The target is a type II toxin-antitoxin system RelE/ParE family toxin from Bacteroidota.

Target sequence: MAKEIIWSKRALKDRFQILEYWINRNQSSSFSKKLDLIFLQKIKLLSLYPHIGKKTNFDSIRIKVVNNYLIFYEISETHIYILSIKDGRQNPMEFKNI

Starting nanobody, numbered sequentially along the chain: EVQLVESGGGLVQAGGSLRLSCAASGSDLADYPNRWYRQAPGKQRELVASISYAGTTKYVDSVKGRFTISRDNAENTLYLQMNSLKPEDTAVYYCWDLQGRISSPDYWGQGTQVTVSS

Predicted structure:
């Protein structure tokens, strides 16, 4: 059965901040719209394929890489919780060791 | 910067109880899954209990029915209530928060020592 996707308050905040960053940097919403569609498409796949993300050292917590962003999520019996989205270019060694 | 401060450990007789606390700063514990780990002398650090983002708790078999993990969002504090303690529960106990791991993958607090005498 497909798992229900639940966005945490933190993950929604991260998503908004990332999209706003690109709007301000590019002076255009074009890239942000494209990036958000990719986020939503890749996250939707987790509903059917919860384990396609990178394993971490912590059971039930995985990372889906989208462009250079790291989407942290928790797998439960019936849900996928989207916990946060981090920029993988900021201190890559820090994120690789999760 | 995330800081986790464990407290509440001590020396207790077998069958006794202790309540461990983990005060967090730099992270809102309610935003993420949280866990307790422990490390006995000469052993690897092991998971004891977890609370998911949604509040679902899980325990390793050796502590089920005896330990209870909980979180106080107003105090930003994670707890471990430990009842019916056994000598094999002797270890340093560490709390864990995902935000802390994202920020500093090797970070662990000092932990709090629990010693259960027979």
């Amino acid at each position: 059965m497909a798992k229900e996707i639940i966005w945490s308050k933190r993950a929604l905040k991260d998503r908004f901040q990332i999209l706003e960053y690109w709007i301000n940097r590019n002076q255009s919403s074009s890239f942000s719209k494209k990036l958000d569609l990719i986020f939503l498409q890749k996250i939707k796949l987790l509903s059917l394929y919860p384990h396609i993300g990178k394993k971490t050292n912590f059971d039930s917590i995985r990372i889906k890489v989208v462009n250079n962003y790291l989407i942290f999520y928790e797998i439960s019996e019936t849900h996928i919780y989207i916990l946060s989205i981090k920029d993988g270019r900021q201190n890559p060694m820090e994120f690789k060791n999760i | 910067e995330v800081q986790l401060v464990e407290s509440g450990g001590g020396l207790v007789q077998a069958g006794g109880s202790l309540r461990l606390s983990c005060a967090a700063s730099g992270s809102d514990l309610a935003d993420y899954p949280n866990r307790w780990y422990r490390q006995a002398p000469g052993k690897q650090r092991e998971l004891v209990a977890s609370i998911s983002y949604a509040g679902t708790t899980k325990y390793v078999d050796s502590v089920k029915g005896r330990f209870t993990i909980s979180r106080d969002n107003a105090e930003n504090t994670l707890y471990l209530q430990m009842n019916s303690l056994k000598p094999e529960d002797t270890a340093v106990y560490y709390c864990w928060d995902l935000q802390g791991r994202i920020s500093s993958p090797d970070y662990w607090g000092q932990g709090t020592q629990v010693t259960v005498s027979s």

None of these binders has been made or assayed, so every structure and binding effect is a prediction.

The first variant, P33E/W96F/R101T, is predicted to be very harmful. In the starting nanobody, Pro33 of CDR1 sits against target Ile61, Glu74 and Leu83. In CDR3, Trp96 covers target Phe58 and Ile61, and Arg101 also leans on Phe58. The variant has no reliable docked structure, so the damage cannot be traced to one substitution. The starting design remains the template.

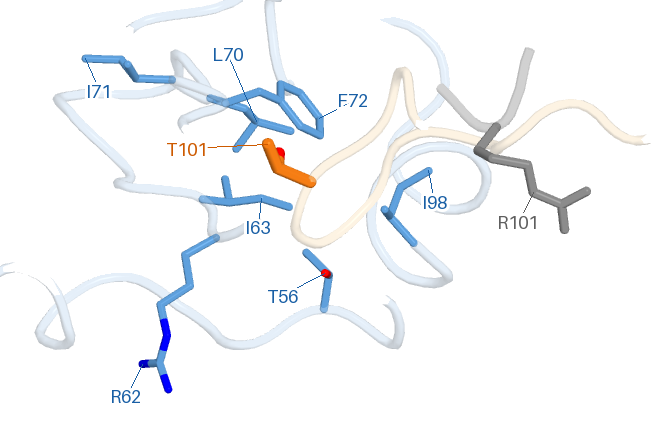
R101T overlaid on the earlier design's pose, with the old side chain gray, the new one orange, and target residues including Thr56, Phe72 and Ile98 blue. Here and below, any dashes link polar atoms that lie close in one sampled model; only those that persist from model to model count as bonds in the text.

With Y32N/Y53F/S103N, computed binding goes up. Phe53 in CDR2 keeps the tyrosine's contacts with target Ser8, Tyr81 and Leu83, and its backbone hydrogen bond to Glu74. Binder Asn32 gives up packing against target Arg10 and Leu83, while neighboring Asp31 gains hydrogen bonds to the backbone of target Lys9 and Arg10. Binder Asn103 only grazes target Lys86. No substitution can be credited alone, and all three enter the template.

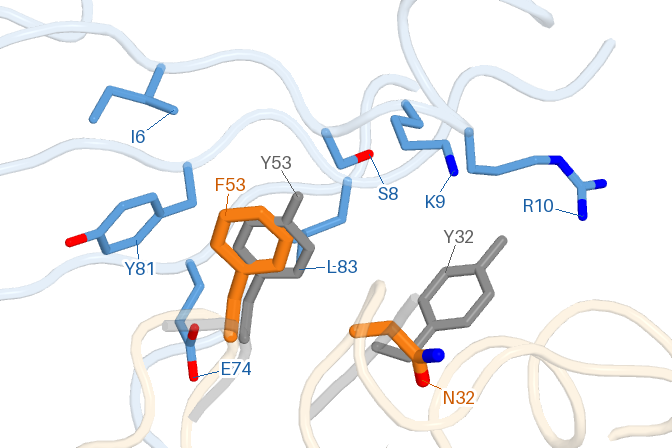
Y53F and Y32N, with target Ser8, Lys9, Arg10, Glu74, Tyr81 and Leu83.

F53D has a strongly negative predicted effect. No convincing complex emerges. Aspartate removes the ring lying against target Tyr81 and Leu83 and would bring a negative charge near Glu74, both plausible costs.

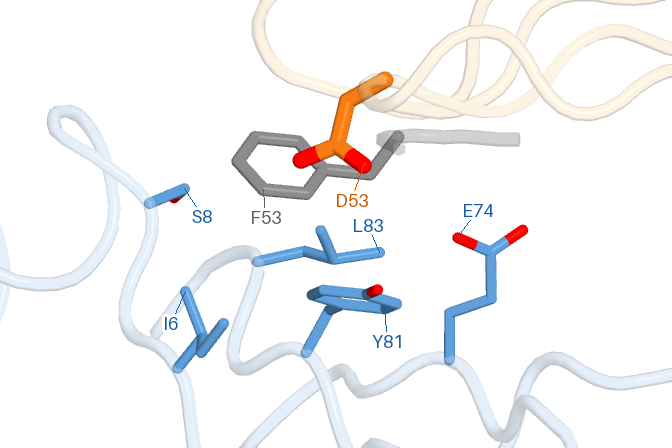
F53D overlaid on the earlier design's pose, beside target Ser8, Glu74, Tyr81 and Leu83.

W96I sends computed binding sharply down. The nanobody can no longer be placed with confidence. Isoleucine is still hydrophobic, but is probably too small to span target Phe58 and Ile61 as the indole does.

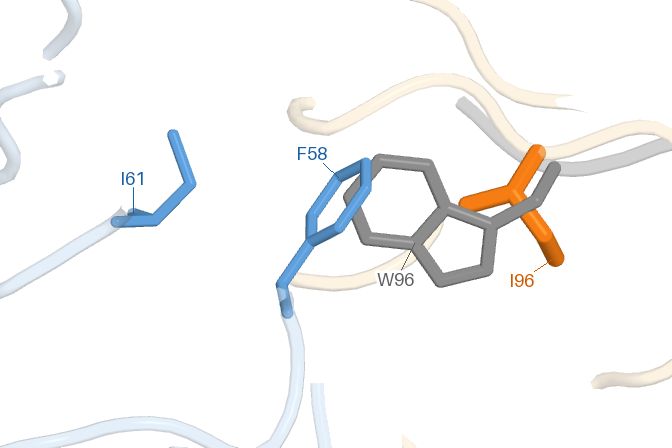
W96I next to target Phe58 and Ile61.

F53H/Q99W/I102Y is predicted to be very harmful. Besides making the ring at binder position 53 more polar, it enlarges two CDR3 residues: Gln99, which rests against target Arg10, and Ile102, which meets target Phe72 and Lys86. Crowding is possible, but without a dependable bound model the cause stays open.

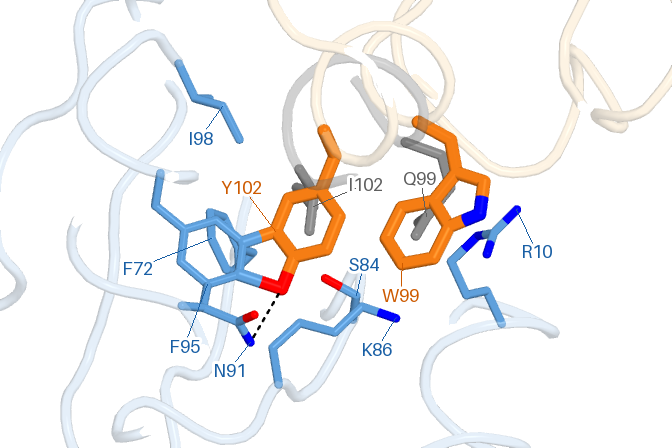
I102Y and Q99W among target Arg10, Phe72, Ser84, Lys86 and Phe95.

For D31Y/S52G/N103H, the predicted effect is strongly negative. Binder Asp31 has the most to lose, given its hydrogen bonds to the backbone of target Lys9 and Arg10, whereas binder Ser52 and Asn103 only brush the surface. That makes D31Y the natural suspect, though the variant's placement is too uncertain to check.

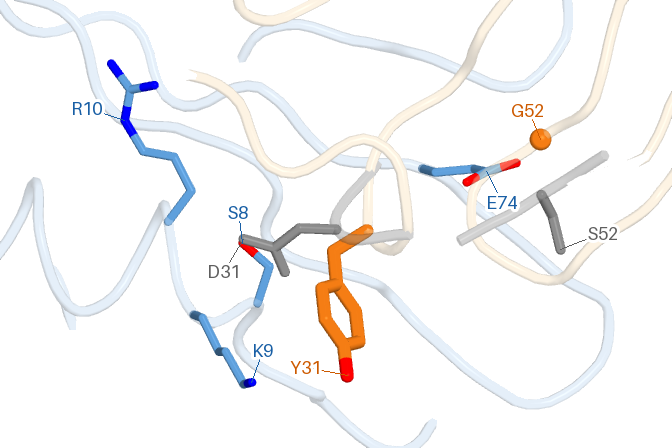
D31Y and S52G, with target Ser8, Lys9, Arg10 and Glu74.

Computed binding falls steeply with P33L. Proline's compact ring fits among target Ile61, Glu74 and Leu83, and leucine yields no credible complex. Nonpolar character is apparently not enough here, and proline's shape or its restraint on the backbone may be what matters.

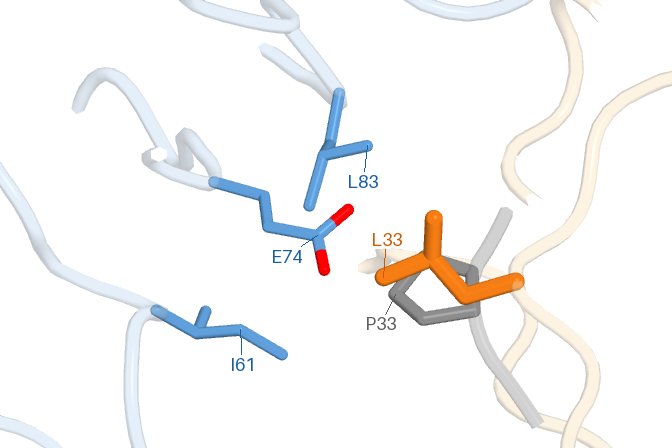
P33L beside target Ile61, Glu74 and Leu83.

G100A is predicted to be helpful, and joins the template. Neither glycine nor alanine at this CDR3 position touches the target consistently, so the contacts do not explain the gain. The added methyl group may restrict the loop to more useful conformations.

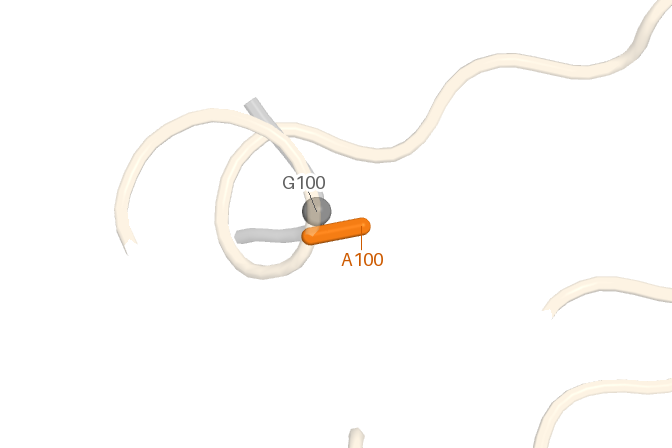
G100A, with no target residue close enough to draw.

The predicted effect of R101W is positive. In the template, binder Arg101 only skims target Phe95, Asn97 and Ile98. Tryptophan settles against target Thr56, Phe58, Phe72 and Phe95, a largely aromatic patch that probably suits a broad ring better than a flexible, charged chain. Binder Arg35 also picks up a hydrogen bond to the backbone of target Asp59. Trp101 is carried forward.

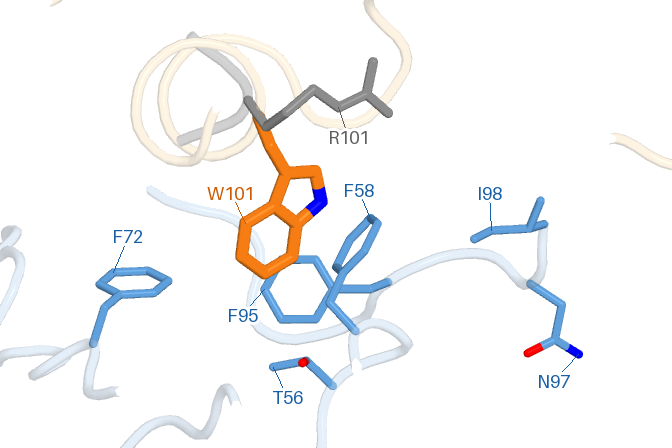
R101W among target Thr56, Phe58, Phe72 and Phe95.

With D28I/A30S/P33T, computed binding drops a long way. Binder Ile28 cannot keep the aspartate's salt bridge to target Lys9, and position 30 makes no lasting contact either way. Binder Thr33 hydrogen-bonds to target Glu74 but leaves Ile61 and Leu83, while binder Asp31 loses its hold on target Ser8 and Lys9. CDR1 seems to loosen in several places at once.

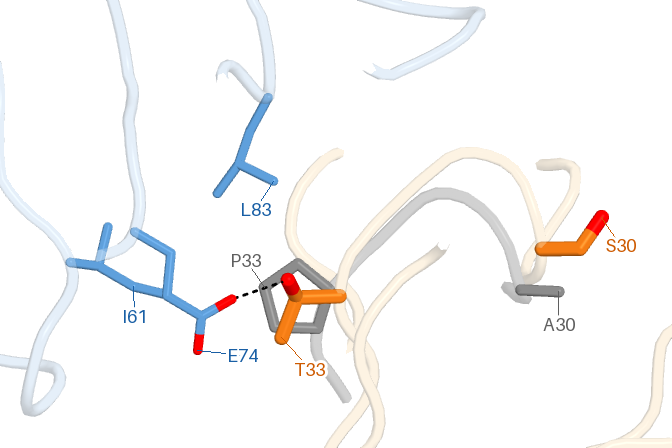
P33T and A30S, with target Ile61, Glu74 and Leu83.

D106N is predicted to be harmless, with binding essentially unchanged. This CDR3 residue has no stable contact as either acid or amide, so its charge seems to matter little. The template keeps Asp106.

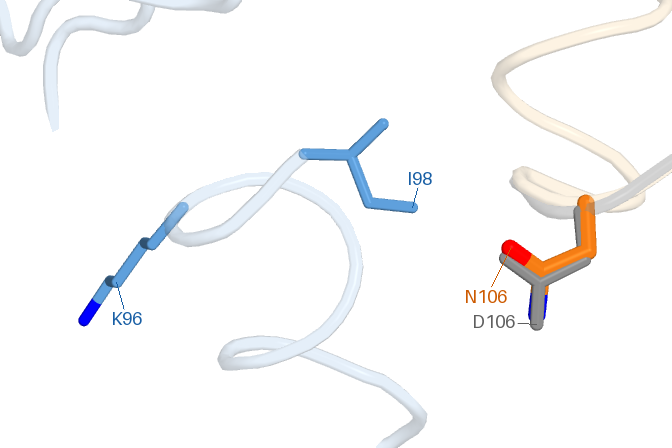
D106N shown with target Lys96 and Ile98.

P33T on its own has a strongly negative predicted effect. Threonine again trades proline's packing against target Ile61 and Leu83 for a hydrogen bond to Glu74. Binder Arg35 leaves target Phe58 for Ser60, Ile61 and a salt bridge with Glu74, and binder Asp28 parts from target Lys9. The new polar contacts evidently do not repay these losses, and P33T could by itself account for the D28I/A30S/P33T result.

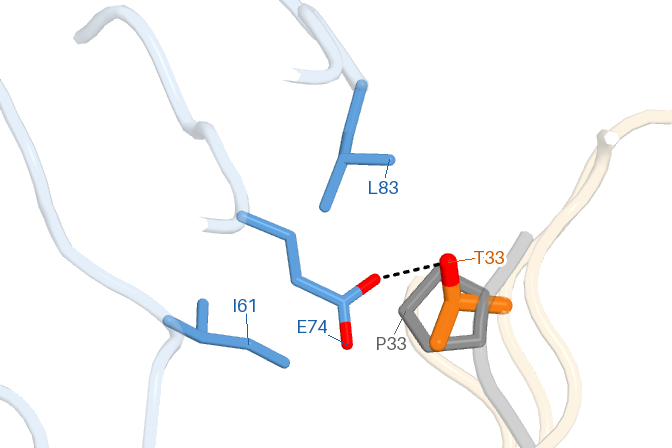
P33T beside target Ile61, Glu74 and Leu83.

D31N/R35G/I102F takes computed binding far down. Binder Asn31 loses the hydrogen bonds to the target backbone at Lys9 and Arg10, and Gly35 loses the one at target Asp59, along with most of the contact with Phe58. Binder Phe102 reaches beyond target Phe72 and Lys86 to Arg10, Ser84 and Phe95, but the whole nanobody shifts, and its Pro33 comes off target Glu74 and Leu83. A wider footprint for one residue need not mean a better interface.

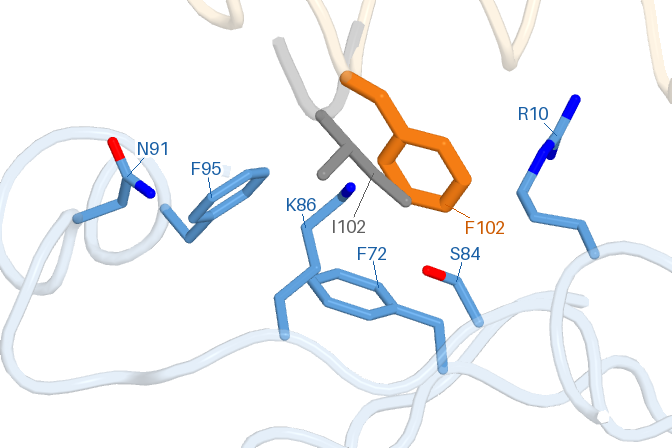
I102F among target Arg10, Phe72, Ser84, Lys86 and Phe95.

W101N is predicted to be harmful. The small amide abandons the target's aromatic patch and touches only its Ile98, while binder Trp96 and Leu98 both lose target Ile61. This suggests that the indole at 101 helps seat its CDR3 neighbors as well as burying surface of its own.

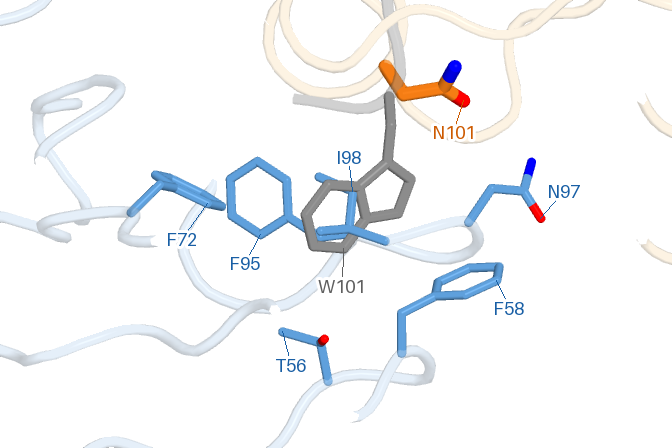
W101N with target Thr56, Phe58, Phe72, Phe95 and Ile98.

Computed binding goes down with F53I. Isoleucine still meets target Ser8, Tyr81 and Leu83 and keeps the backbone hydrogen bond to Glu74, so the local contacts explain little. Binder Gln99 does lose a hydrogen bond to the backbone of target Leu83, and a flat ring may fit this surface more closely than a branched chain.

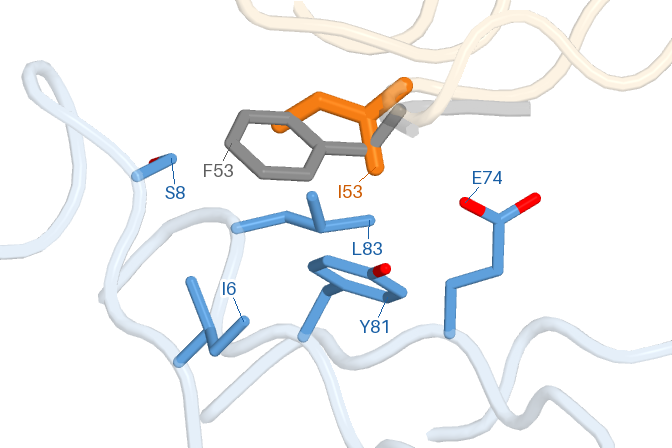
F53I beside target Ser8, Glu74, Tyr81 and Leu83.

For I102E, the predicted effect is large and negative. Glutamate stays against target Phe72 and adds a salt bridge to Arg10 and a hydrogen bond to Ser84, but no longer lies along Lys86. Binder Gln99 loses its hydrogen bond to target Arg10, and binder Asp28 its bridge to target Lys9. Stripping water from a carboxylate and disturbing the existing polar contacts probably cost more than the new pairing returns.

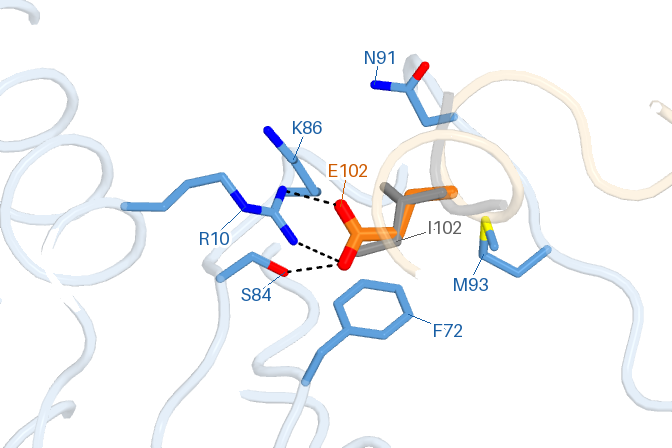
I102E among target Arg10, Phe72, Ser84 and Lys86.

S52N/F53N/L98Y is predicted to be severely harmful. Binder Phe53 and Leu98 both press on target Leu83, with Leu98 also reaching target Ile61, while binder Ser52 is marginal. Removing one ring and inserting another could spoil this hydrophobic center, but there is no trustworthy complex in which to separate the effects.

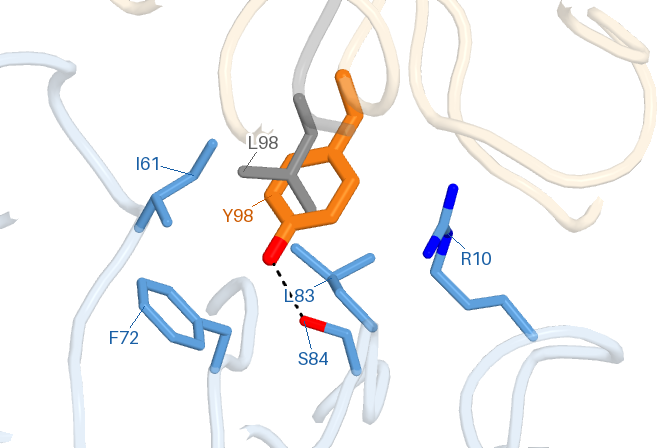
L98Y with target Arg10, Ile61, Phe72, Leu83 and Ser84.

W96F/P105A/D106V has a negative predicted effect. Binder Phe96 keeps target Phe58 but falls short of Ile61, and binder Trp101 exchanges target Phe95 for Met93. Binder positions 105 and 106 make no persistent contact before or after, so the smaller ring is the likeliest cause, although a change in loop shape cannot be excluded.

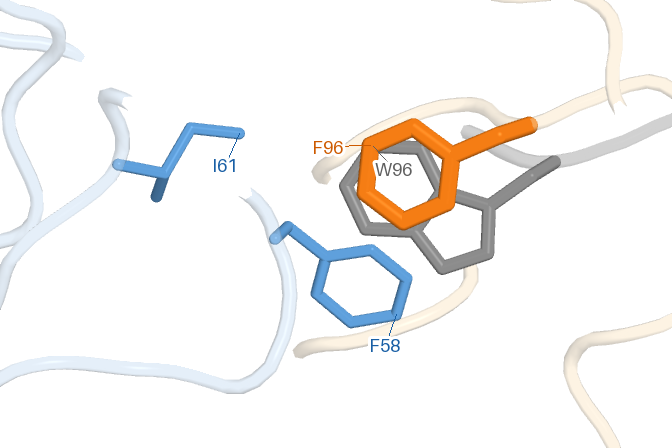
W96F next to target Phe58 and Ile61.

With F53L, computed binding goes down. Leucine retains the packing against target Ser8, Tyr81 and Leu83 but loses the backbone hydrogen bond to Glu74. Binder Pro33 and Trp96 slip off target Ile61, and binder Gln99 again loses its bond to the target backbone. As with isoleucine, an aliphatic chain appears to be an incomplete replacement for the ring.

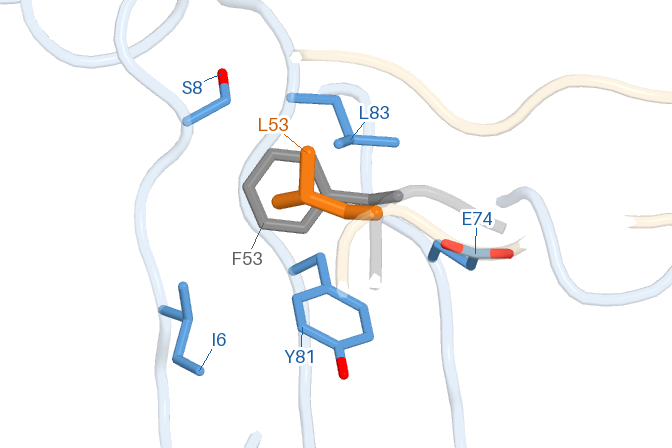
F53L beside target Ser8, Glu74, Tyr81 and Leu83.

The best design overall is Y32N/Y53F/G100A/R101W/S103N, with a confidently modelled interface and far better predicted binding than the starting nanobody.

Its sequence: EVQLVESGGGLVQAGGSLRLSCAASGSDLADNPNRWYRQAPGKQRELVASISFAGTTKYVDSVKGRFTISRDNAENTLYLQMNSLKPEDTAVYYCWDLQAWINSPDYWGQGTQVTVSS

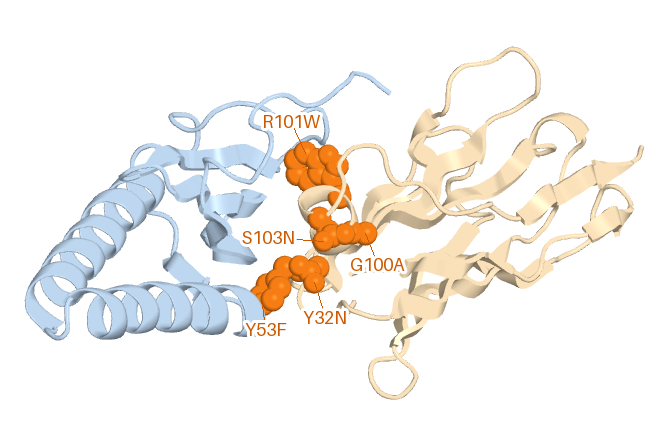
The whole final complex, with the target pale blue, the binder pale orange, and side chains that differ from the start as orange spheres.

Against this target, the predictions favor closely fitted hydrophobic packing, led by aromatic rings. They prefer binder Trp96 across target Phe58 and Ile61, binder Trp101 against target Thr56, Phe58, Phe72 and Phe95, and a ring such as phenylalanine at binder position 53 over target Tyr81 and Leu83. Proline is preferred at 33, and the binder's aliphatic Leu98 and Ile102 complete the packing. Away from the contacts, alanine does better than glycine at 100.

The favored design also keeps polar anchors, although none is varied in isolation. Binder Asp28 pairs with target Lys9, binder Asp31 and Arg35 hydrogen-bond to the target backbone, and binder Gln99 engages target Arg10 and Leu83. The predictions argue against shrinking the large rings, replacing the proline, or putting an acid at binder position 53 or 102. In these models, a new hydrogen bond or salt bridge does not make up for lost packing at position 33 or 102.